# Nanobody design against an SCP-2 sterol transfer family protein

Target, an SCP-2 sterol transfer family protein from Oscillospiraceae: MTFQEVFEEIKSMFLKADVSEIKEHLAFQFNMTGEGAGTFYAEIKDGKVIVEPYSYNDRDVQFTCSADTLLKIAKGKMNPITAFTFGKLKIDGALEKALVLQKMI

Starting nanobody (VHH): QVQLQESGGGLVQAGGSLRLSCAASGRLPSDANVGWYRQAPGKERELVATIILGRIIQYADSVRGRFTIARDNAKNTVYLQMNSLNPEDTAVYYCNAFRIRRRGGSDDVYWGQGTQVTVSS

A model of the two together, with the target as the first chain:
């Protein structure tokens, strides 16, 4: 899949998430590697999700993995803690904030 | 460095119970990330249960309601209580601990040697 194809699929999943109970301002950066490589961010602000194909310098957490790994995590086919444990996902930042990602899918 | 050693595995009949223990030989902070994985023959190692940041507990769907993860900080030990066992639970069970370092440090991931659990029908 191309970057744009992966990005649009992930964006549609994130925009469907119910984040109305999340009061924090959270920013997540995603650095996809390999085929379809590229960067995008997801932001939770004022109970809404924003997803854009740009970097976010003042993010809370940064993730690095292949597009395939990210799609599996987003579809609930791979637990992100497992992906980290086996070296398929790199996490830089606050782990407890990263767990919000699982709720959004 | 942290070293992890599992114990409590063995042979048990379906419907039975086992309690696995994981002793740590180094200091594990009270907010450490710990867990149990298992690997059945011919399958990938999979998450069974984990305690994240000392307080957030996750279970695999296949074990929810039957298994309980717990930590005894005074004994520096992580437990997995396994009830209502069935043959699909047969696997080598591995204790795990990890820490995610911020800003360029190497992450720490620790594994035990594993303990065999065999559930007979």
């Amino acid at each position: 899949m191309t970057f744009q194809e992966v990005f649009e699929e992930i964006k549609s999943m994130f925009l469907k998430a119910d984040v109305s109970e999340i009061k924090e301002h959270l920013a997540f950066q995603f650095n996809m590697t390999g085929e379809g490589a590229g960067t995008f961010y997801a932001e939770i602000k004022d109970g809404k999700v924003i997803v854009e194909p740009y970097s976010y310098n003042d993010r809370d957490v940064q993730f690095t993995c292949s597009a395939d790994t990210l799609l599996k995590i987003a579809k609930g086919k791979m637990n992100p803690i497992t992906a980290f444990t086996f070296g398929k996902l790199k996490i830089d930042g606050a782990l407890e904030k990263a767990l919000v990602l699982q709720k959004m899918i | 460095q942290v070293q992890l050693q599992e114990s409590g595995g063995g042979l048990v009949q379906a419907g039975g119970s086992l309690r696995l223990s994981c002793a740590a030989s180094g200091r594990l902070p009270s907010d450490a990330n710990v867990g149990w994985y298992r690997q059945a023959p011919g399958k990938e190692r999979e998450l069974v249960a984990t305690i994240i940041l000392g307080r957030i507990i996750q279970y695999a769907d296949s074990v929810r309601g039957r298994f309980t993860i717990a930590r005894d900080n005074a004994k520096n030990t992580v437990y997995l209580q396994m009830n209502s066992l069935n043959p699909e639970d047969t696997a080598v069970y591995y204790c795990n601990a990890f820490r995610i370092r911020r800003r360029g440090g190497s992450d720490d991931v620790y594994w035990g040697q594993g303990t065999q659990v065999t559930v007979s029908s």

The site on the target comprised a largely nonpolar helix bearing Ile81, Phe84, Thr85 and Phe86, a strand from Lys90 to Gly93, and a helix bearing Leu95, Glu96, Leu99 and Gln102. The starting binder set framework residues against the first helix, CDR2 across both helices, and CDR3 over the target's Phe84 and strand.

All structures and outcomes here were computed rather than measured. Numbering is sequential along each chain and follows no antibody scheme. Each mutant was made by editing the best binder so far, called the template.

Mutant 1. I52L changed a CDR2 isoleucine that lay against the target's Ile81, Leu95 and Leu99. The edit likely favored complex formation and was carried forward. Leu52 kept target Ile81 and Leu99 but left Leu95, while binder Phe98 replaced Trp111 against target Thr85. Moving the side-chain branch outward may have improved the fit between the helices.

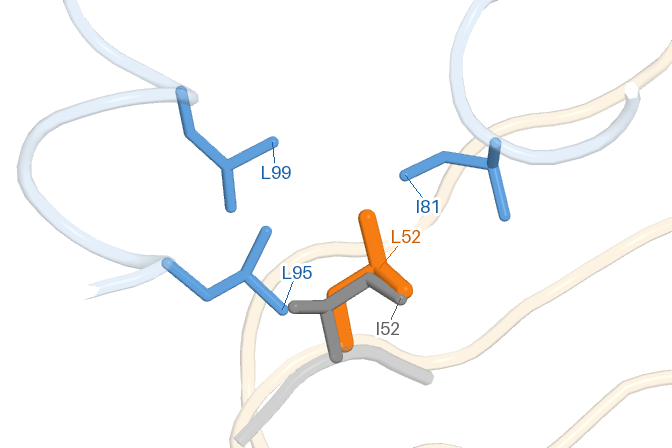
I52L, with the old side chain gray, the new one orange, and target Ile81, Leu95 and Leu99 blue. Here and below, any dashes link polar atoms that lie close in one sampled model; the discussion ignores those that don't recur across predictions.

Mutant 2. L52M/R103Y replaced the leucine on target Ile81 and Leu99 and a CDR3 arginine salt-bridged to target Asp92. The mutant's predicted grip loosened. Met52 kept the same partners, but Tyr103 only grazed Asp92. The lost charge pair or methionine's greater flexibility could have been responsible.

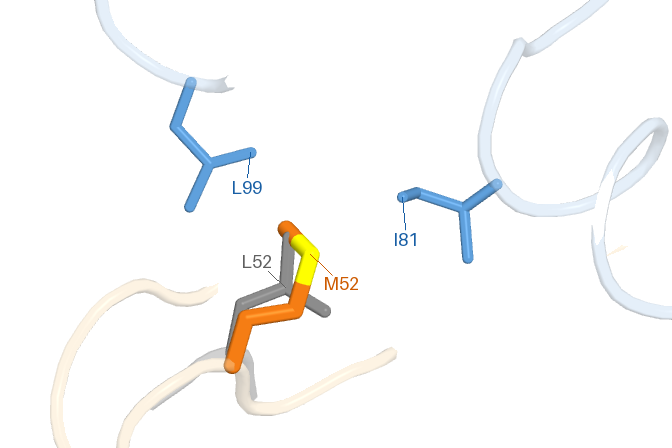
L52M beside target Ile81 and Leu99.

Mutant 3. L53F/F98E altered a CDR2 leucine on target Leu95 and Glu96 and a CDR3 phenylalanine on target Ile81, Phe84 and Thr85. Judged against the template, the pair conferred greatly diminished predicted binding. The binder could not be placed reliably. Burying a carboxylate against a nonpolar helix was a plausible cause, though the bulkier Phe53 may have contributed.

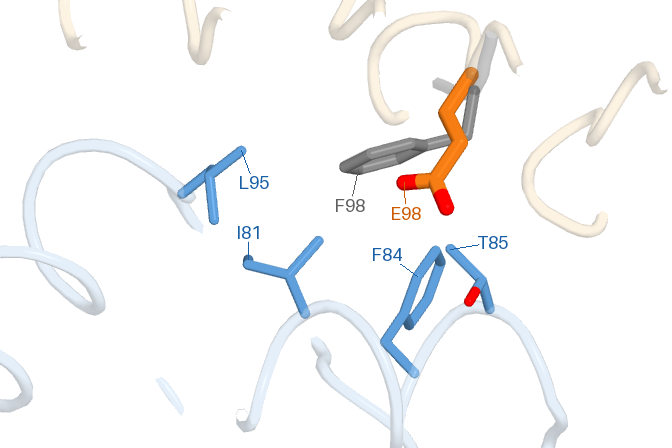
F98E laid onto the template's pose, near target Ile81, Phe84 and Thr85.

Mutant 4. Q58S/D107L changed a CDR2 glutamine hydrogen-bonded to target Gln102 and a CDR3 aspartate resting on target Phe84. Together they likely disfavored complex formation strongly. Ser58, probably too short to reach, made no lasting contact. Leu107 stayed on Phe84, but binder Phe98 lost target Ile81 and Thr85, and binder Ile100 lost target Ile91, suggesting that CDR3 sat less snugly.

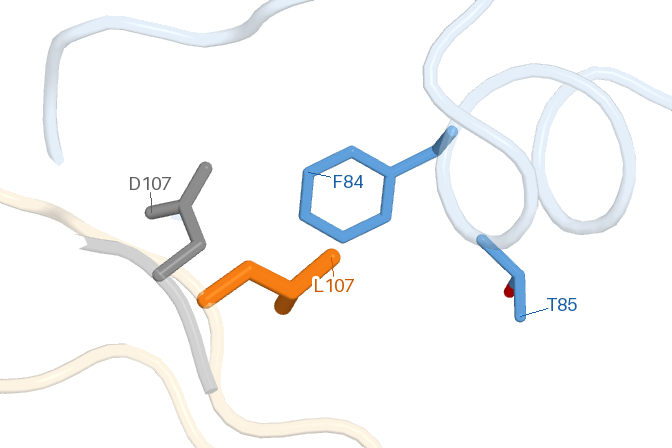
D107L beside target Phe84 and Thr85.

Mutant 5. I100V/D107E shortened a CDR3 isoleucine that touched target Phe84, Ile91 and Leu95, and lengthened the aspartate on Phe84. The modelled grip tightened, and this mutant became the template. Both positions kept their partners. Binder Arg101 gained a salt bridge to target Asp92 and a backbone-to-backbone hydrogen bond with target Gly93, while binder Arg102 paired with target Glu96. The loop may have settled better along the strand, though neither edit could be credited alone.

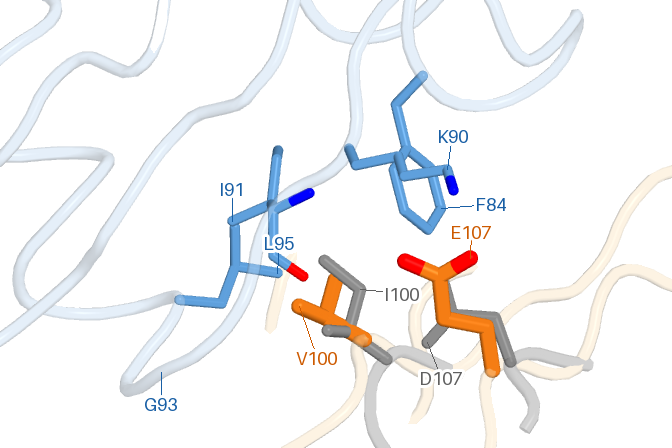
I100V/D107E among target Phe84, Lys90, Ile91, Gly93 and Leu95.

Mutant 6. N33D/L53F changed a CDR1 asparagine that grazed target Leu95 and the leucine lying on target Leu95, Glu96 and Leu99. Relative to the template, the edits conferred much weaker predicted binding. No dependable model of the complex emerged. Asp33 may have been repelled by the target's nearby Glu96, or the Phe53 ring may have crowded the helix.

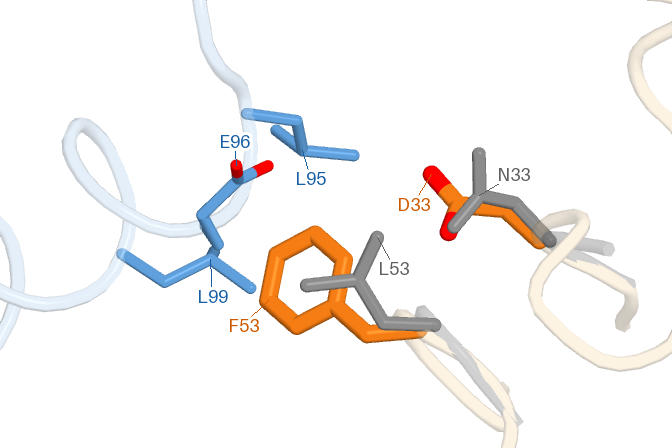
N33D/L53F laid onto the template's pose, near target Leu95, Glu96 and Leu99.

Mutant 7. R101Y/R102Y replaced two CDR3 arginines, the first engaging target Asp92 and Gly93, the second target Ala94 and Glu96. The pair likely disfavored complex formation. Tyr101 had no stable partner, and Tyr102 only brushed Asp92. Losing the salt bridges and the backbone hydrogen bond together probably loosened the loop from this acidic stretch.

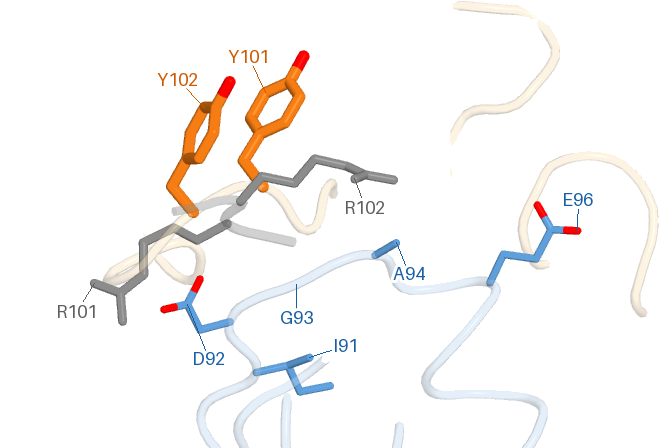
R101Y/R102Y beside target Asp92, Gly93, Ala94 and Glu96.

Mutant 8. N33H/R102K changed the asparagine at the edge of target Leu95 and the arginine on target Ala94 and Glu96. The computed grip slackened. His33 settled against Leu95, but Lys102 lost the salt bridge and merely skimmed target Asp92 and Gly93. Binder Leu53 left Leu95, and binder Trp111 replaced Phe98 on target Thr85. Histidine may have displaced Leu53, or lysine may have lacked arginine's reach.

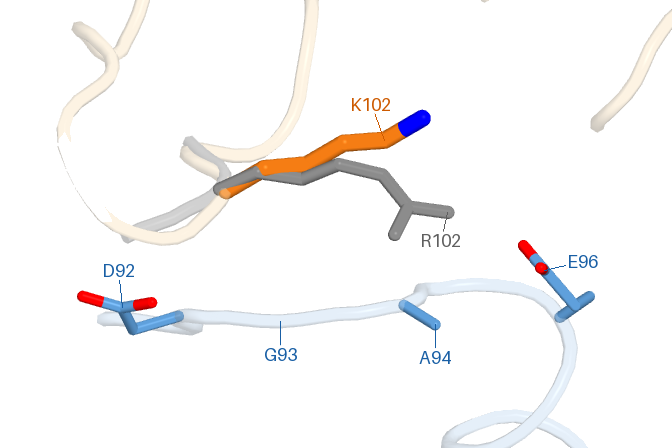
R102K beside target Asp92, Gly93, Ala94 and Glu96.

Mutant 9. F98P/R101L removed the ring on target Ile81, Phe84 and Thr85 and the arginine on target Asp92 and Gly93. Compared with the template, predicted binding was greatly diminished. The binder found no reliable position. Proline could have both emptied the ring's space and distorted the CDR3 backbone, but its effect was not separable from that of Leu101.

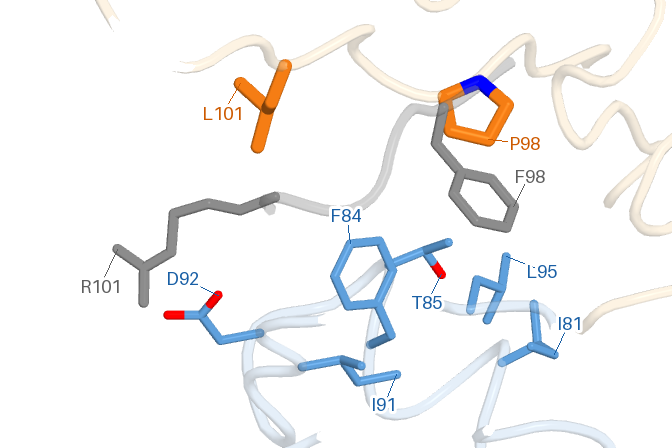
F98P/R101L laid onto the template's pose, near target Ile81, Phe84, Thr85 and Asp92.

Mutant 10. F98I alone replaced the phenylalanine on target Ile81, Phe84 and Thr85. It likely disfavored complex formation by a wide margin. The complex could not be modelled with confidence. Hydrophobicity was apparently insufficient here, perhaps because a short, branched side chain could not cover the surface that a flat ring did.

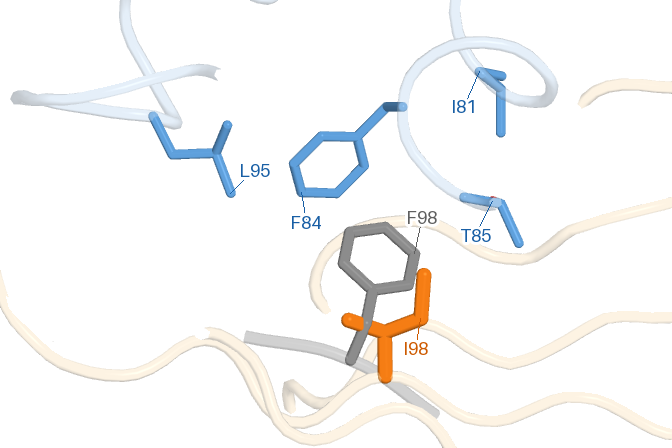
F98I beside target Ile81, Phe84, Thr85 and Leu95.

Mutant 11. L52A/F98L trimmed the leucine on target Ile81 and Leu99 and the phenylalanine on target Ile81, Phe84 and Thr85. The predicted grip loosened sharply. No trustworthy pose remained. Both edits removed bulk around the target's Ile81 and probably left the interface underfilled.

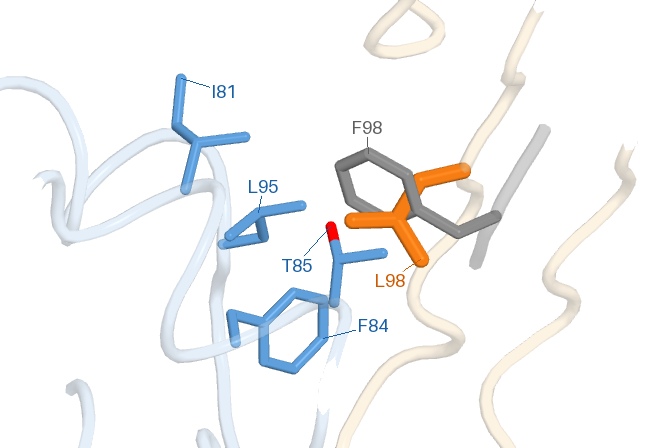
F98L beside target Ile81, Phe84, Thr85 and Leu95.

Mutant 12. F98Y/R103Q added a hydroxyl to the ring on target Ile81, Phe84 and Thr85, and replaced an arginine with a backbone hydrogen bond to target Asp92. Judged against the template, the pair conferred far poorer modelled binding. Tyr98 kept only Phe84, and Gln103 scarcely reached Asp92. Binder Arg101 lost its salt bridge, while binder Trp111 picked up Thr85. The hydroxyl may have suited its nonpolar surroundings poorly, although R103Q could also have unsettled the loop.

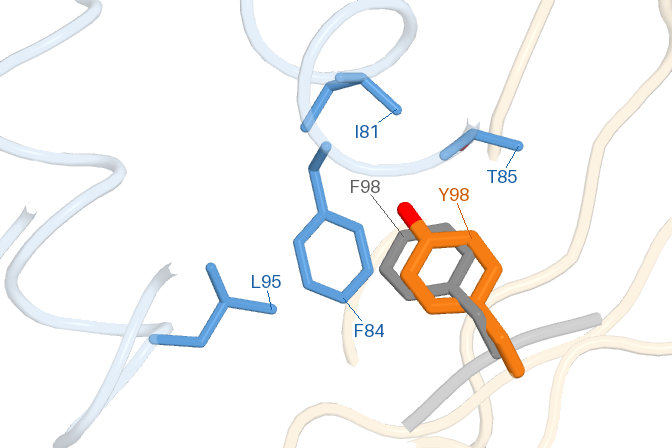
F98Y beside target Ile81, Phe84, Thr85 and Leu95.

Mutant 13. R102Y/E107D replaced the arginine on target Ala94 and Glu96 and shortened the glutamate on target Phe84. The edits likely left complex formation about unaffected, and the template stayed. Tyr102 lay on target Gly93, and Asp107 kept Phe84. Binder Arg101 lost its salt bridge to target Asp92, but binder Arg55 formed one with Glu96, possibly compensating for the missing Arg102.

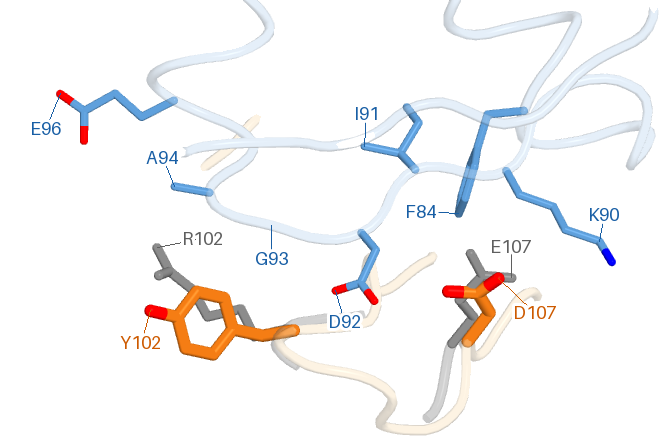
R102Y/E107D among target Phe84, Lys90, Gly93, Ala94 and Glu96.

Mutant 14. L52Y put an aromatic ring in place of the leucine on target Ile81 and Leu99. The expected grip loosened greatly. The binder's placement became uncertain. Tyrosine was probably too large or too polar for a space that had accommodated leucine and isoleucine.

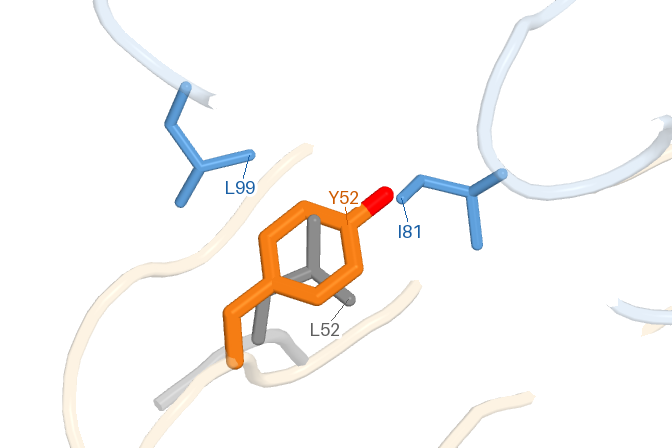
L52Y beside target Ile81 and Leu99.

Mutant 15. N96Y/R99L changed a CDR3 asparagine and arginine that lightly touched target Thr85 and Phe84, respectively. Against the template, they conferred greatly reduced predicted binding. No convincing complex emerged, and such marginal contacts did not explain the loss. One or both residues may have supported the shape of CDR3.

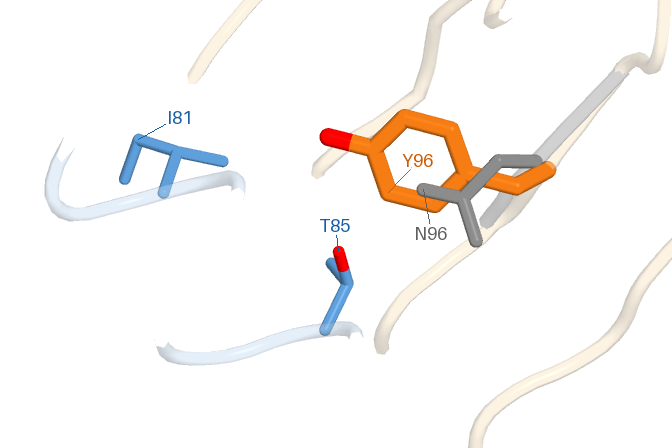
N96Y laid onto the template's pose, near target Ile81 and Thr85.

Mutant 16. Q58A/N96T replaced the glutamine hydrogen-bonded to target Gln102 and the asparagine grazing target Thr85. The pair likely disfavored complex formation heavily. Neither new residue held a contact with the target. As in mutant 4, losing the hydrogen bond was a plausible cause, but a second edit clouded both cases.

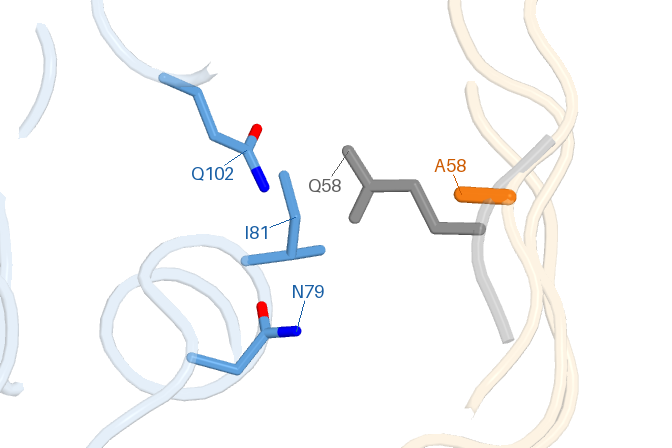
Q58A beside target Asn79, Ile81 and Gln102.

Mutant 17. V100E replaced the valine nestled among target Phe84, Ile91 and Leu95. The modelled grip became far looser. No reliable pose was found. Glutamate would probably have had to shed its water to enter this nonpolar cluster, with little in return.

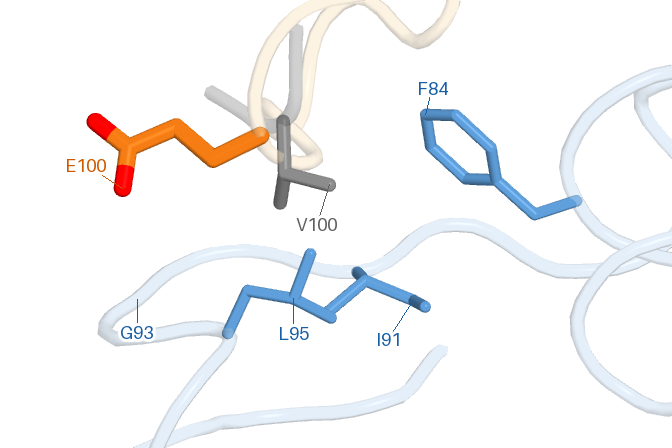
V100E laid onto the template's pose, near target Phe84, Ile91 and Leu95.

Mutant 18. E107L removed the charge from the residue resting on target Phe84. Judged against the template, it conferred diminished predicted binding. Leu107 touched target Phe84 and Thr85, and binder Leu47, Arg55 and Trp111 gained target Ile81, Glu96 and Thr85, respectively. However, binder Phe98 lost Ile81 and Thr85, and binder Val100 lost target Ile91. The same losses in mutant 4 suggested that leucine here disturbed more valuable packing than it added.

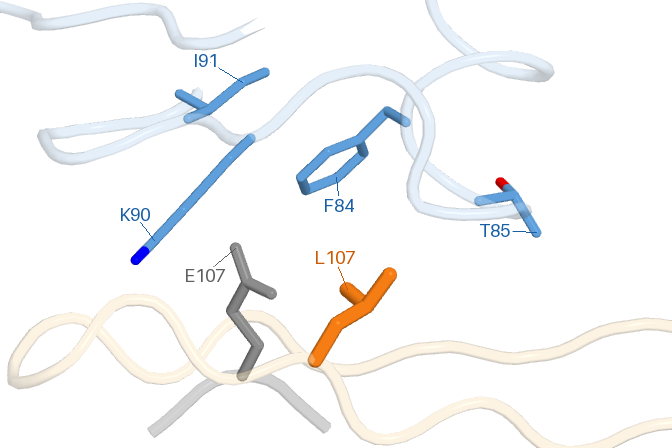
E107L beside target Phe84, Thr85, Lys90 and Ile91.

Mutant 19. A32Y/V109I enlarged a CDR1 alanine with no lasting target contact and a CDR3 valine that just reached target Phe84 and Thr85. The edits likely favored complex formation and were kept. Ile109 rested against both residues, binder Trp111 regained Thr85, and Tyr32 still had no steady partner. Isoleucine's extra carbon may have filled a gap, though an indirect effect of Tyr32 could not be excluded.

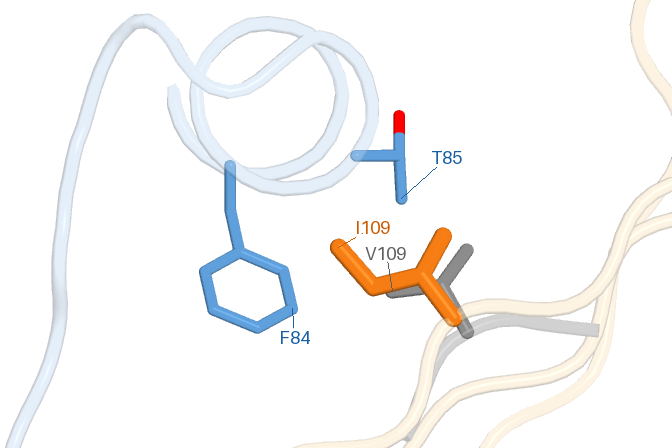
V109I beside target Phe84 and Thr85.

The best design was mutant 19, carrying A32Y/I52L/I100V/D107E/V109I. It was predicted to bind far better than the starting nanobody, with moderate confidence in the modelled interface.

Final sequence: QVQLQESGGGLVQAGGSLRLSCAASGRLPSDYNVGWYRQAPGKERELVATILLGRIIQYADSVRGRFTIARDNAKNTVYLQMNSLNPEDTAVYYCNAFRVRRRGGSEDIYWGQGTQVTVSS

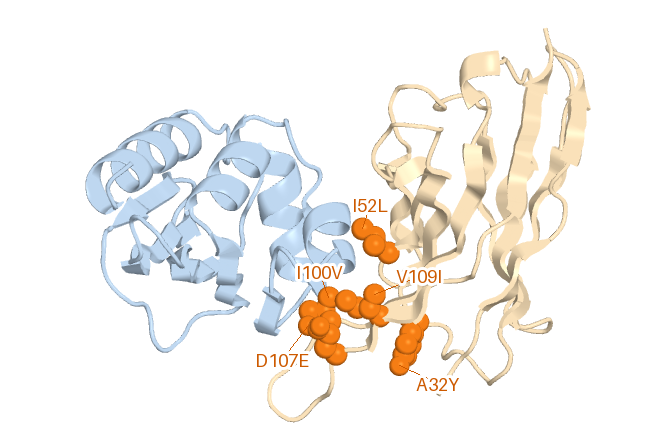
The final complex, with the target pale blue, the binder pale orange, and side chains that differ from the start as orange spheres.

The predictions favored a closely fitted nonpolar core. On the binder, this meant phenylalanine at 98 against target Ile81, Phe84 and Thr85, leucine at 52 between target Ile81 and Leu99, and an aliphatic residue such as valine at 100 among target Phe84, Ile91 and Leu95. Binder Leu53 and Ile109 extended that surface. Framework Tyr37, Arg45 and Trp111 covered target Phe86 but were never edited.

Around the core, the favored binder had polar partners: Gln58 for target Gln102, the Arg101 backbone for target Gly93, and an arginine for target Glu96, apparently from either position 102 or 55. An acidic residue suited position 107, where the final glutamate paired with target Lys90.

Single edits to the binder argued against isoleucine at 98, tyrosine at 52, glutamate at 100 and leucine at 107. Paired edits warned, less certainly, against other replacements of its Phe98, enlarging Leu53, shortening Gln58, or changing Asn33, Asn96, Arg101 or Arg103. At the interface, the predictions favored small adjustments of shape that preserved each side chain's chemistry.